# Fitting a nanobody to a LysR substrate-binding domain

How can one binder satisfy a surface that mixes charged side chains, hydrophobic patches and exposed backbone? Covering the hydrophobic parts is generally favorable, but polar groups buried alongside them need new partners to replace water. A nanobody faced that problem on this target, a LysR family substrate-binding domain-containing protein from Hyphomicrobiales.

All structures and outcomes here were model predictions, and experiments might show something different.

Target sequence: MEQARLRARRIAQGEVGTLHVGFNEIAGRRREMPRFLQAFRNAYPEISLQLHFMMSQLQIDALRKGDLDAGFVLRHRGERTEFRTIRVGEDNFVIALPSDSRLAHRTEITLADLDGQSIIMPNPRNNAVTHERLTNMLREAGVSLQVTQFADNENTIMNLVDAGMGLAFLNRSICPGKDQGIILRPLAEFSLPVDLELVWRDSITNPALTLFVNLVRRMAGDADLADSLMETGMA

Starting nanobody: QVQLQESGGGLVQAGGSLRLSCAASGSNFSNAAMGWYRQAPGKQREFVAISNSRRTHYAGSVKGRFTISRDNAKNTVYLQMNSLEPEDTAVYYCNVIVDLKQYWGQGTQVTVSA

Predicted structure:
């Protein structure tokens, strides 16, 4: 009887139940999400954590419908949102090049170096904000690129770059395999930072989500302090 | 200065085969990507296949039916088209990318009759 009463109280407090969390390719490749999930499983072992791999825009749609409790998404700075957010990491776009291109030997690549060259662009139906931001920045810089293909995901982009179909903008945190003929290079005079964020609906109806959000907020704050101490040589 | 000479188009019945070729000259093509696009009447030009020394990639609509290959000594790319369907009817364009710059052939007509 006491065990059943304690379990019912845990259910009411959100310590038993199910939590649906979305994540994209970048969140899956970075250290932040796995660290949060491990800590959460340790703290709340009776919560069933259901992970859903989906692109950021699809996560947004699922959050609106209530099919996800939260999602790990990339957001451009200044992008408006209807959701509550916690910033958990930062990424930026770099140039992906075929490893045998002349530009791959440069330590620094400028926007002018790209003019007239072939490019693979993210498909706007899946990455509308990214496509718009890239297109606007290139236009404002007077850079004309010849789009050879739209691609739906980062793995496809990497394969097409490796095939020599064009250059591309990729997130810095993508790590090409050793057998891929791709070089990543920073772009001088260009920065398109994106934040990795946990996002959820303003109205929380799942008590397990409150526990997860609080844990992520605490851990994201601790990680920022630890990173700052490492950068200054202080532990 | 880059010149592309396409050949091998024509009329074929559904289920048949054709082999397109594109000979490139006027540059160093050792690191070039060579491939094919096509454009049906009233439609946008679409990717078919591309190959370089490391990778080959096909459009989903042609995968398993079309095979791209190269003769590097002749700077020539081939497209073997098997199991042709009327929907494959288009002008096929050779596309060569040297140092991330594109060059296009004049196109060769492929017509697949029902």
């Amino acid at each position: 009887m006491e065990q059943a009463r304690l379990r019912a109280r845990r259910i009411a407090q959100g310590e038993v139940g199910t939590l649906h969390v979305g994540f994209n390719e970048i969140a899956g490749r970075r250290r932040e999400m796995p660290r949060f999930l491990q800590a959460f499983r340790n703290a709340y072992p009776e919560i069933s954590l259901q992970l859903h791999f989906m692109m950021s825009q699809l996560q947004i749609d699922a959050l609106r419908k209530g099919d996800l409790d939260a999602g790990f998404v990339l957001r451009h700075r200044g992008e408006r949102t209807e959701f509550r957010t916690i910033r958990v990491g930062e990424d930026n776009f770099v140039i992906a090049l075929p490893s045998d291109s002349r530009l791959a030997h440069r330590t620094e690549i400028t926007l002018a170096d790209l003019d007239g060259q072939s490019i693979i662009m993210p498909n706007p139906r899946n990455n509308a904000v990214t496509h718009e931001r890239l297109t606007n920045m290139l236009r404002e810089a007077g850079v004309s690129l010849q789009v050879t293909q739209f691609a739906d995901n980062e793995n496809t982009i990497m394969n097409l770059v490796d095939a020599g179909m064009g250059l591309a903008f990729l997130n810095r945190s993508i790590c090409p395999g050793k057998d891929q003929g791709i070089i990543l290079r920073p772009l001088a005079e260009f920065s398109l930072p994106v934040d990795l964020e946990l996002v959820w609906r303003d109205s929380i109806t799942n008590p397990a989500l409150t526990l997860f959000v609080n844990l992520v907020r605490r851990m994201a704050g601790d990680a920022d302090l630890a990173d700052s101490l490492m950068e200054t040589g202080m532990a | 200065q880059v010149q592309l000479q396409e050949s091998g188009g024509g009329l074929v019945q559904a289920g048949g085969s054709l082999r397109l070729s594109c000979a490139a000259s006027g540059s160093n093509f050792s690191n070039a990507a060579m491939g094919w696009y096509r454009q049906a009447p009233g439609k946008q030009r679409e990717f078919v296949a591309i190959s370089n020394s490391r990778r080959t990639h096909y459009a989903g609509s042609v995968k398993g039916r079309f095979t791209i290959s190269r003769d590097n000594a002749k700077n020539t790319v081939y497209l073997q088209m098997n199991s042709l369907e009327p929907e494959d009817t288009a002008v096929y364009y050779c596309n060569v990318i040297v140092d991330l710059k594109q060059y296009w052939g004049q196109g060769t007509q492929v017509t697949v009759s029902a």

Numbering runs sequentially along each chain and follows no antibody scheme. Each round mutated the working design, the best nanobody up to that point, and was compared with it.

## Round 1: Position 55

The first mutation put phenylalanine in place of Arg55, in the binder's CDR2 loop. The arginine had rested against the target's Asp162 and Ala163, forming a salt bridge with the aspartate. The variant ranked far lower and had no reliable predicted pose. An uncharged ring probably could not substitute for the charge pairing.

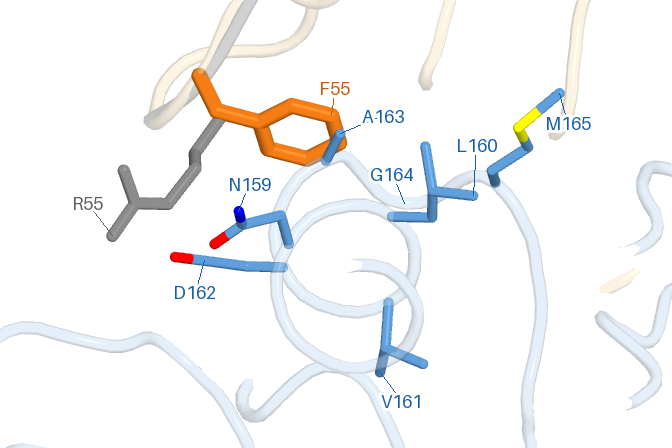
Phenylalanine (orange) in place of Arg55 (gray), overlaid on the earlier pose, with target residues including Asp162 and Ala163 in blue. These views use one predicted model apiece and draw its polar contacts as dashes; the text goes by what most predictions agree on, which may be fewer bonds.

## Round 2: Position 54

Next came histidine in place of Arg54, a CDR2 residue that formed salt bridges with the target's Asp100 and Asp162, hydrogen-bonded to the Asp162 backbone and touched Gly181. This design ranked lower. Its contacts were uncertain, but histidine, shorter and mostly neutral, was probably ill suited to spanning the aspartates.

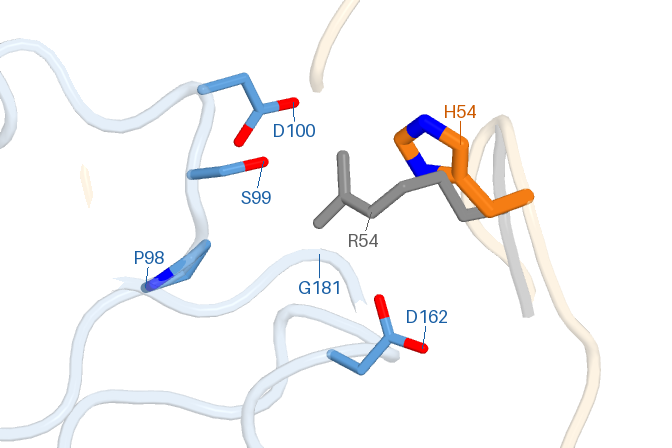
Histidine in place of Arg54, with target Asp100, Asp162 and Gly181.

## Round 3: Position 97

Glutamine in place of Ile97 changed a CDR3 residue that lay against the target's Met165. It ranked far lower, and could not be placed with confidence. A polar amide may have been a poor neighbor for the hydrophobic methionine.

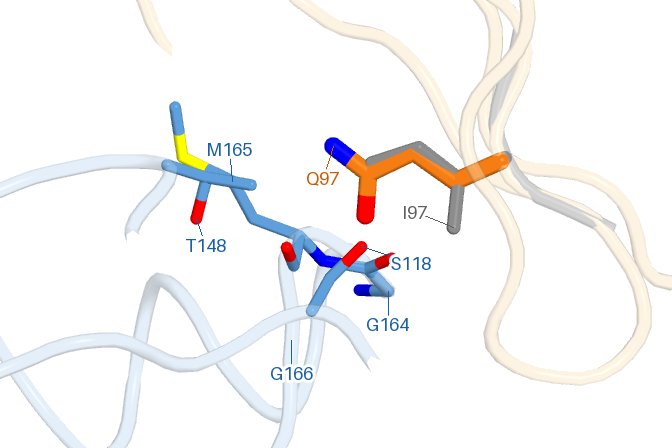
Glutamine in place of Ile97, overlaid on the earlier pose near target Met165.

## Round 4: Position 97

The same contact with the target's Met165 was tested with proline in place of Ile97. This variant also ranked far lower, with no dependable pose. Proline restricts the backbone and lacks an amide hydrogen, so it may have distorted CDR3.

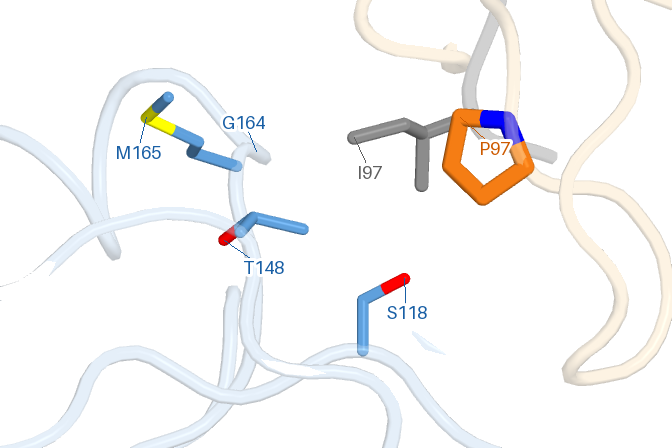
Proline in place of Ile97, overlaid on the earlier pose near target Gly164 and Met165.

## Round 5: Positions 33 and 100

This round combined glycine in place of Ala33, in CDR1, with asparagine in place of Leu100, in CDR3. The alanine had touched the target's Gly164. The leucine had nestled among the target's Pro98, Gln117, Gly166 and Leu167, its backbone hydrogen-bonding to Ser118. Together the mutations ranked lower. The pose was unresolved, and neither could be singled out as the cause.

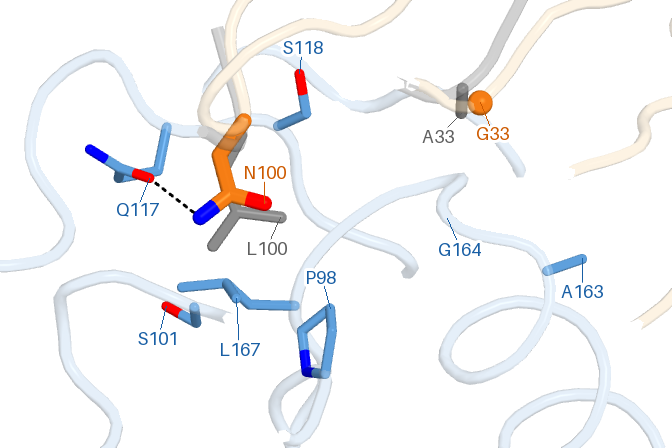
Glycine in place of Ala33 and asparagine in place of Leu100, with target Gln117, Ser118 and Gly164.

## Round 6: Positions 31 and 54

Serine in place of Asn31 accompanied glutamine in place of Arg54. The CDR1 asparagine had touched the target's Asp100, while the arginine paired with that aspartate and Asp162. The result ranked lower, without a trustworthy pose. Losing the positive charge was a plausible cause, though the serine may have contributed.

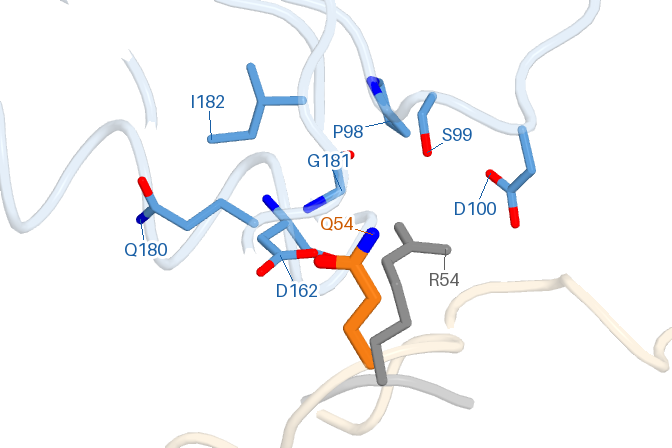
Glutamine in place of Arg54, overlaid on the earlier pose near target Asp100 and Asp162.

## Round 7: Positions 54 and 100

Glutamine in place of Arg54 returned, now with phenylalanine in place of Leu100. The arginine had bridged the target's aspartates, and the leucine had met the patch around the target's Pro98 and Leu167. The pair ranked lower and left the contacts unclear. Lost charge, the bulkier ring or both could have been responsible.

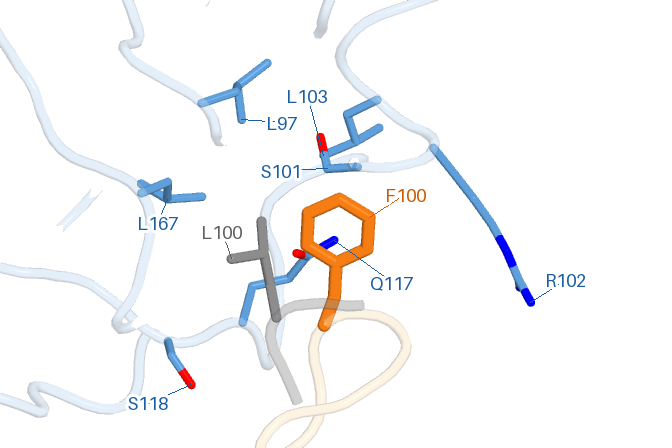
Phenylalanine in place of Leu100, overlaid on the earlier pose near target Gln117, Ser118 and Leu167.

## Round 8: Positions 31 and 102

The binder received tyrosine in place of Asn31 and, in CDR3, glycine in place of Gln102. The old residues had touched the target's Asp100 and Thr148, respectively. The variant ranked about the same and was not kept. Tyrosine maintained the Asp100 contact, while glycine only grazed the target's Ser118. Neither original side chain seemed essential, although opposing effects could have canceled.

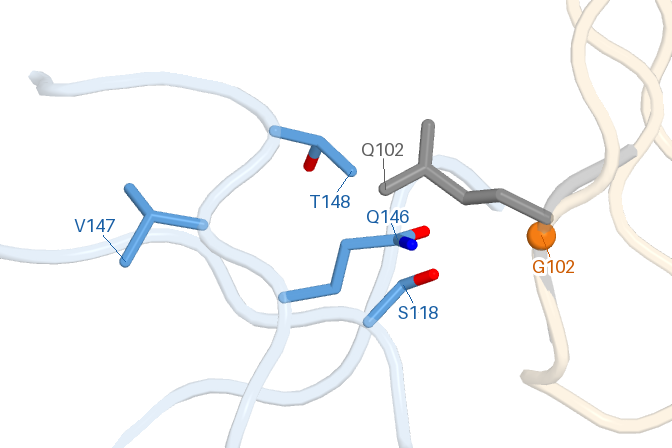
Glycine in place of Gln102, with target Ser118 and Thr148.

## Round 9: Position 102

Histidine in place of Gln102, the neighbor of the target's Thr148, was tried alone. It ranked far higher and became the working design.

The histidine still leaned on Thr148 and added a hydrogen bond to the backbone of the target's Met165. Elsewhere, the binder's Arg55 gained contact with the target's Asn159, while its Leu100 lost contact with target Gln117 and a backbone-to-backbone hydrogen bond with target Ser118. The rigid ring may have helped by holding a hydrogen-bonding nitrogen in position more readily than flexible glutamine could.

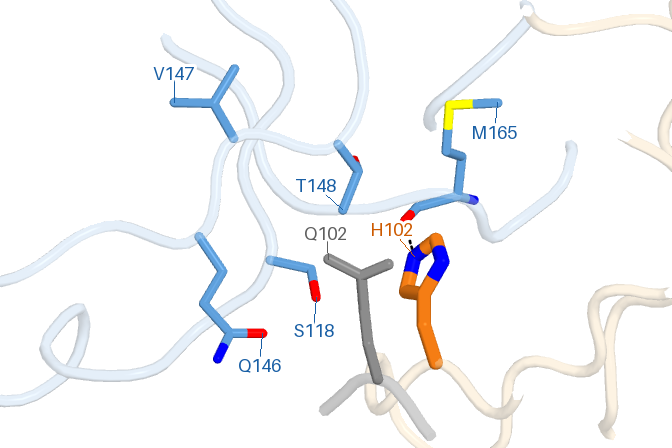
Histidine in place of Gln102, with target Thr148 and Met165.

## Round 10: Positions 33 and 102

Valine in place of Ala33 was paired with asparagine in place of His102. The alanine had sat against the target's Gly164, and the histidine had engaged its Thr148 and Met165. The combination ranked far lower and yielded no credible pose. Valine may have crowded the glycine, or asparagine may have fallen short of the methionine's backbone.

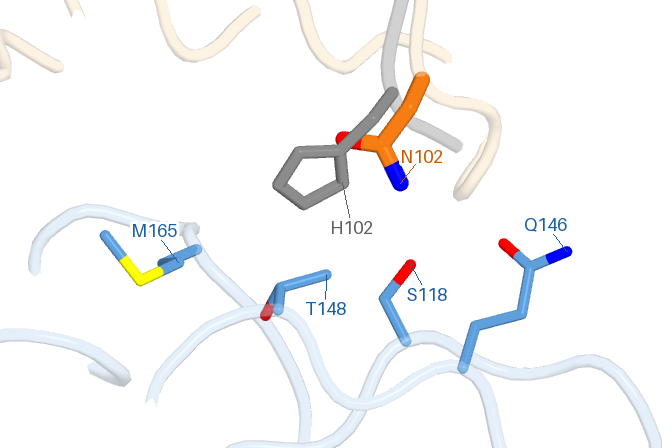
Asparagine in place of His102, overlaid on the earlier pose near target Thr148 and Met165.

## Round 11: Position 54

Asparagine in place of Arg54 altered the partner of the target's Asp100 and Asp162. Against the working design, it ranked far lower. No firm pose emerged, but a short, neutral amide presumably lacked both the reach and the charge these acids favored.

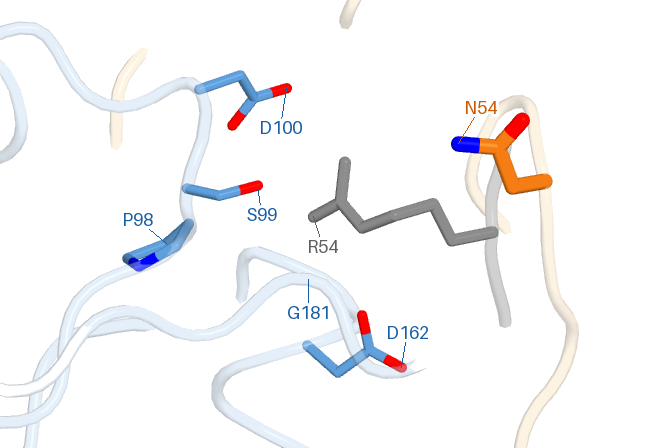
Asparagine in place of Arg54, with target Asp100, Asp162 and Gly181.

## Round 12: Position 54

With serine in place of Arg54, a small hydroxyl replaced the group that had bridged the target's aspartates. This too ranked far lower, its placement uncertain. The likely explanation was again the loss of salt bridges.

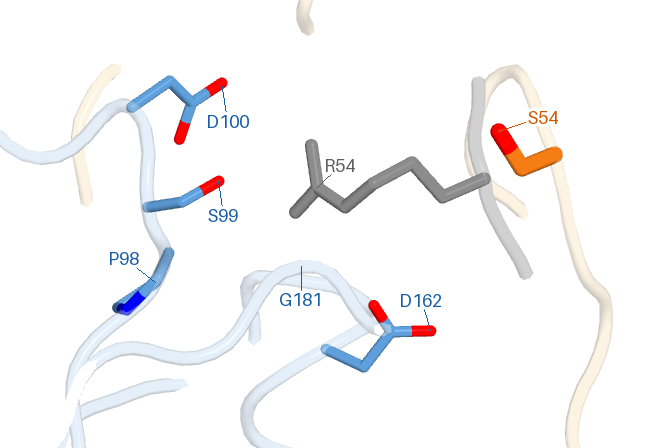
Serine in place of Arg54, with target Asp100, Asp162 and Gly181.

## Round 13: Positions 57 and 100

Valine in place of His57 came with asparagine in place of Leu100. In the working design, the CDR2 histidine touched the target's Asn159 and Leu160. The leucine met the target's Pro98, Gly166 and Leu167, and its backbone hydrogen-bonded to Ser118. This variant ranked higher, and both mutations were carried forward.

Valine kept the histidine's neighbors. Asparagine retained the backbone bond, settled against Ser118, and added hydrogen bonds to that serine's backbone and to the target's Gln117. The binder's Arg55 gained a salt bridge with the target's Asp179 and a hydrogen bond to its backbone, while binder Arg54 lost touch with target Gly181.

The added polar contacts may explain the gain, but neither mutation was tested alone. The same asparagine had appeared in the lower-ranking variant of round 5, suggesting that the accompanying changes mattered.

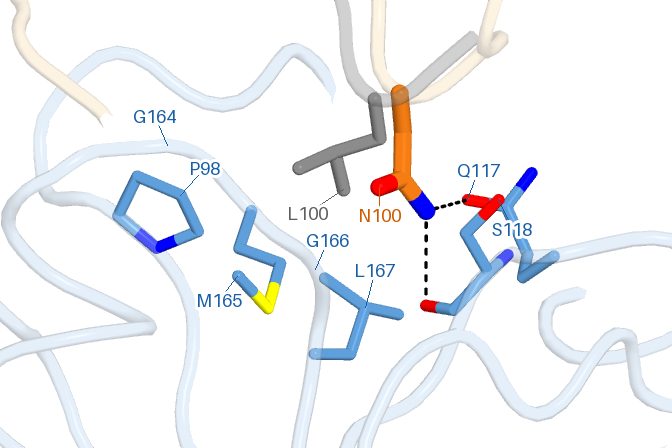
Asparagine in place of Leu100, with target Pro98, Gln117, Ser118 and Leu167.

## Round 14: Positions 52 and 54

CDR2 took proline in place of Asn52 and histidine in place of Arg54. The asparagine had hydrogen-bonded to the backbone of the target's Asp162 and Ala163, and the arginine had paired with the target's Asp100 and Asp162. The design ranked far lower, with no convincing pose. Both mutations probably removed polar interactions, and proline may also have bent the loop.

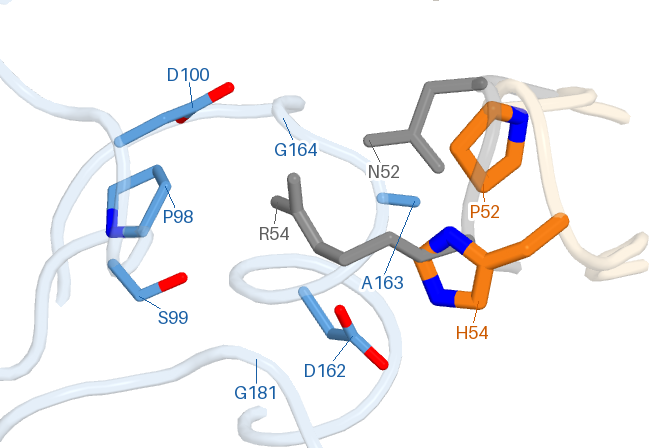
Proline in place of Asn52 and histidine in place of Arg54, with target Asp100, Asp162 and Ala163.

## Round 15: Positions 54 and 97

Glycine in place of Arg54 was joined by leucine in place of Ile97. The arginine still bridged the target's aspartates, whereas the isoleucine by now only brushed its Gly164. The variant ranked far lower and its contacts could not be established. Earlier rounds made the missing arginine a likely cause, but leucine's share remained unknown.

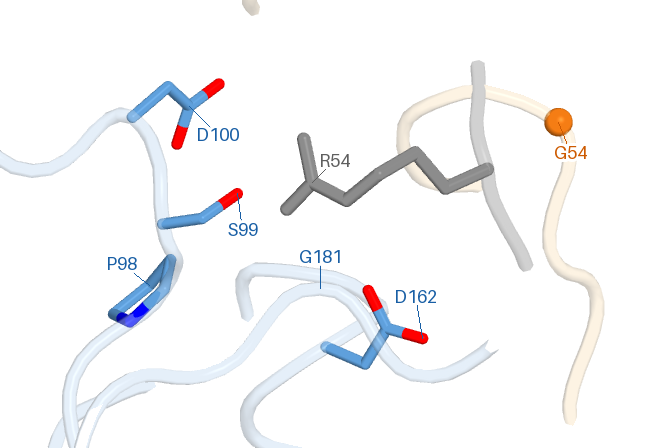
Glycine in place of Arg54, overlaid on the earlier pose near target Asp100 and Asp162.

## Round 16: Positions 57 and 102

This round put glutamate in place of Val57 and valine in place of His102. The binder's Val57 had touched the target's Asn159 and Leu160, while the histidine lay against the target's Thr148 and Met165, hydrogen-bonding to the latter's backbone. The pair ranked far lower, leaving the pose in doubt. Glutamate may have been uncomfortable beside the hydrophobic leucine, and valine's side chain could not supply the histidine's hydrogen bond.

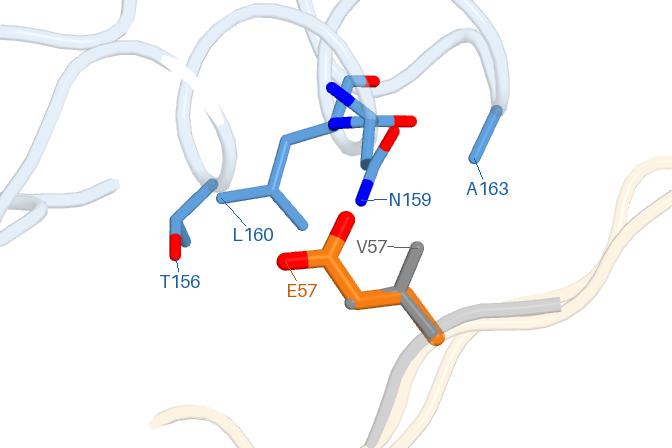
Glutamate in place of Val57, overlaid on the earlier pose near target Asn159 and Leu160.

## The resulting design and what the target wants

The best design came from round 13, carrying valine in place of His57, asparagine in place of Leu100 and histidine in place of Gln102. It ranked far higher than the starting nanobody, and its interface was predicted with moderate confidence.

Final sequence: QVQLQESGGGLVQAGGSLRLSCAASGSNFSNAAMGWYRQAPGKQREFVAISNSRRTVYAGSVKGRFTISRDNAKNTVYLQMNSLEPEDTAVYYCNVIVDNKHYWGQGTQVTVSA

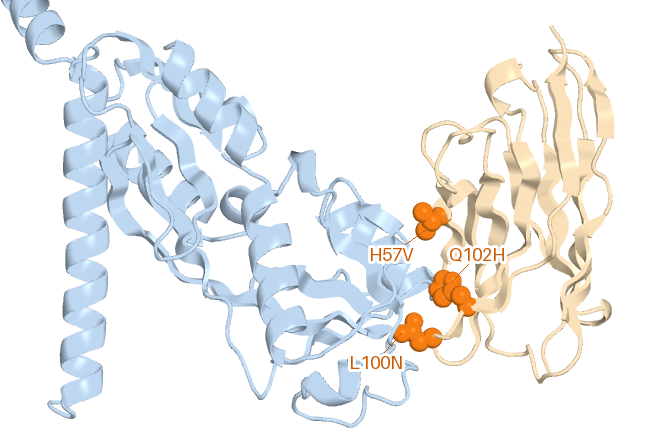
The final complex, with the target in pale blue, the binder in pale orange and the side chains that differ from the start as orange spheres.

The predictions favored arginines at binder positions 54 and 55, facing the target's Asp100, Asp162 and Asp179. They also favored histidine at binder position 102, hydrogen-bonded to the target's Met165 backbone, which was the only gain traced to a single mutation. Compact valine at 57 and polar asparagine at 100 were favored as a pair.

Other binder residues supported the modelled interface without being tested individually. Phe47 and Ile50 covered the target's Met165, and small Ala33 fitted against its Gly164. The binder's Tyr37 and Asn52 hydrogen-bonded to target backbone, and its Asp99 paired with the target's Arg102.

The predictions argued against giving up either arginine, putting glutamine or proline at position 97, and the combinations that replaced Ala33, Asn52 or His102. Overall, they favored long, positive side chains at the target's acids, hydrophobic cover for its methionine and well-placed hydrogen bonds to its exposed backbone.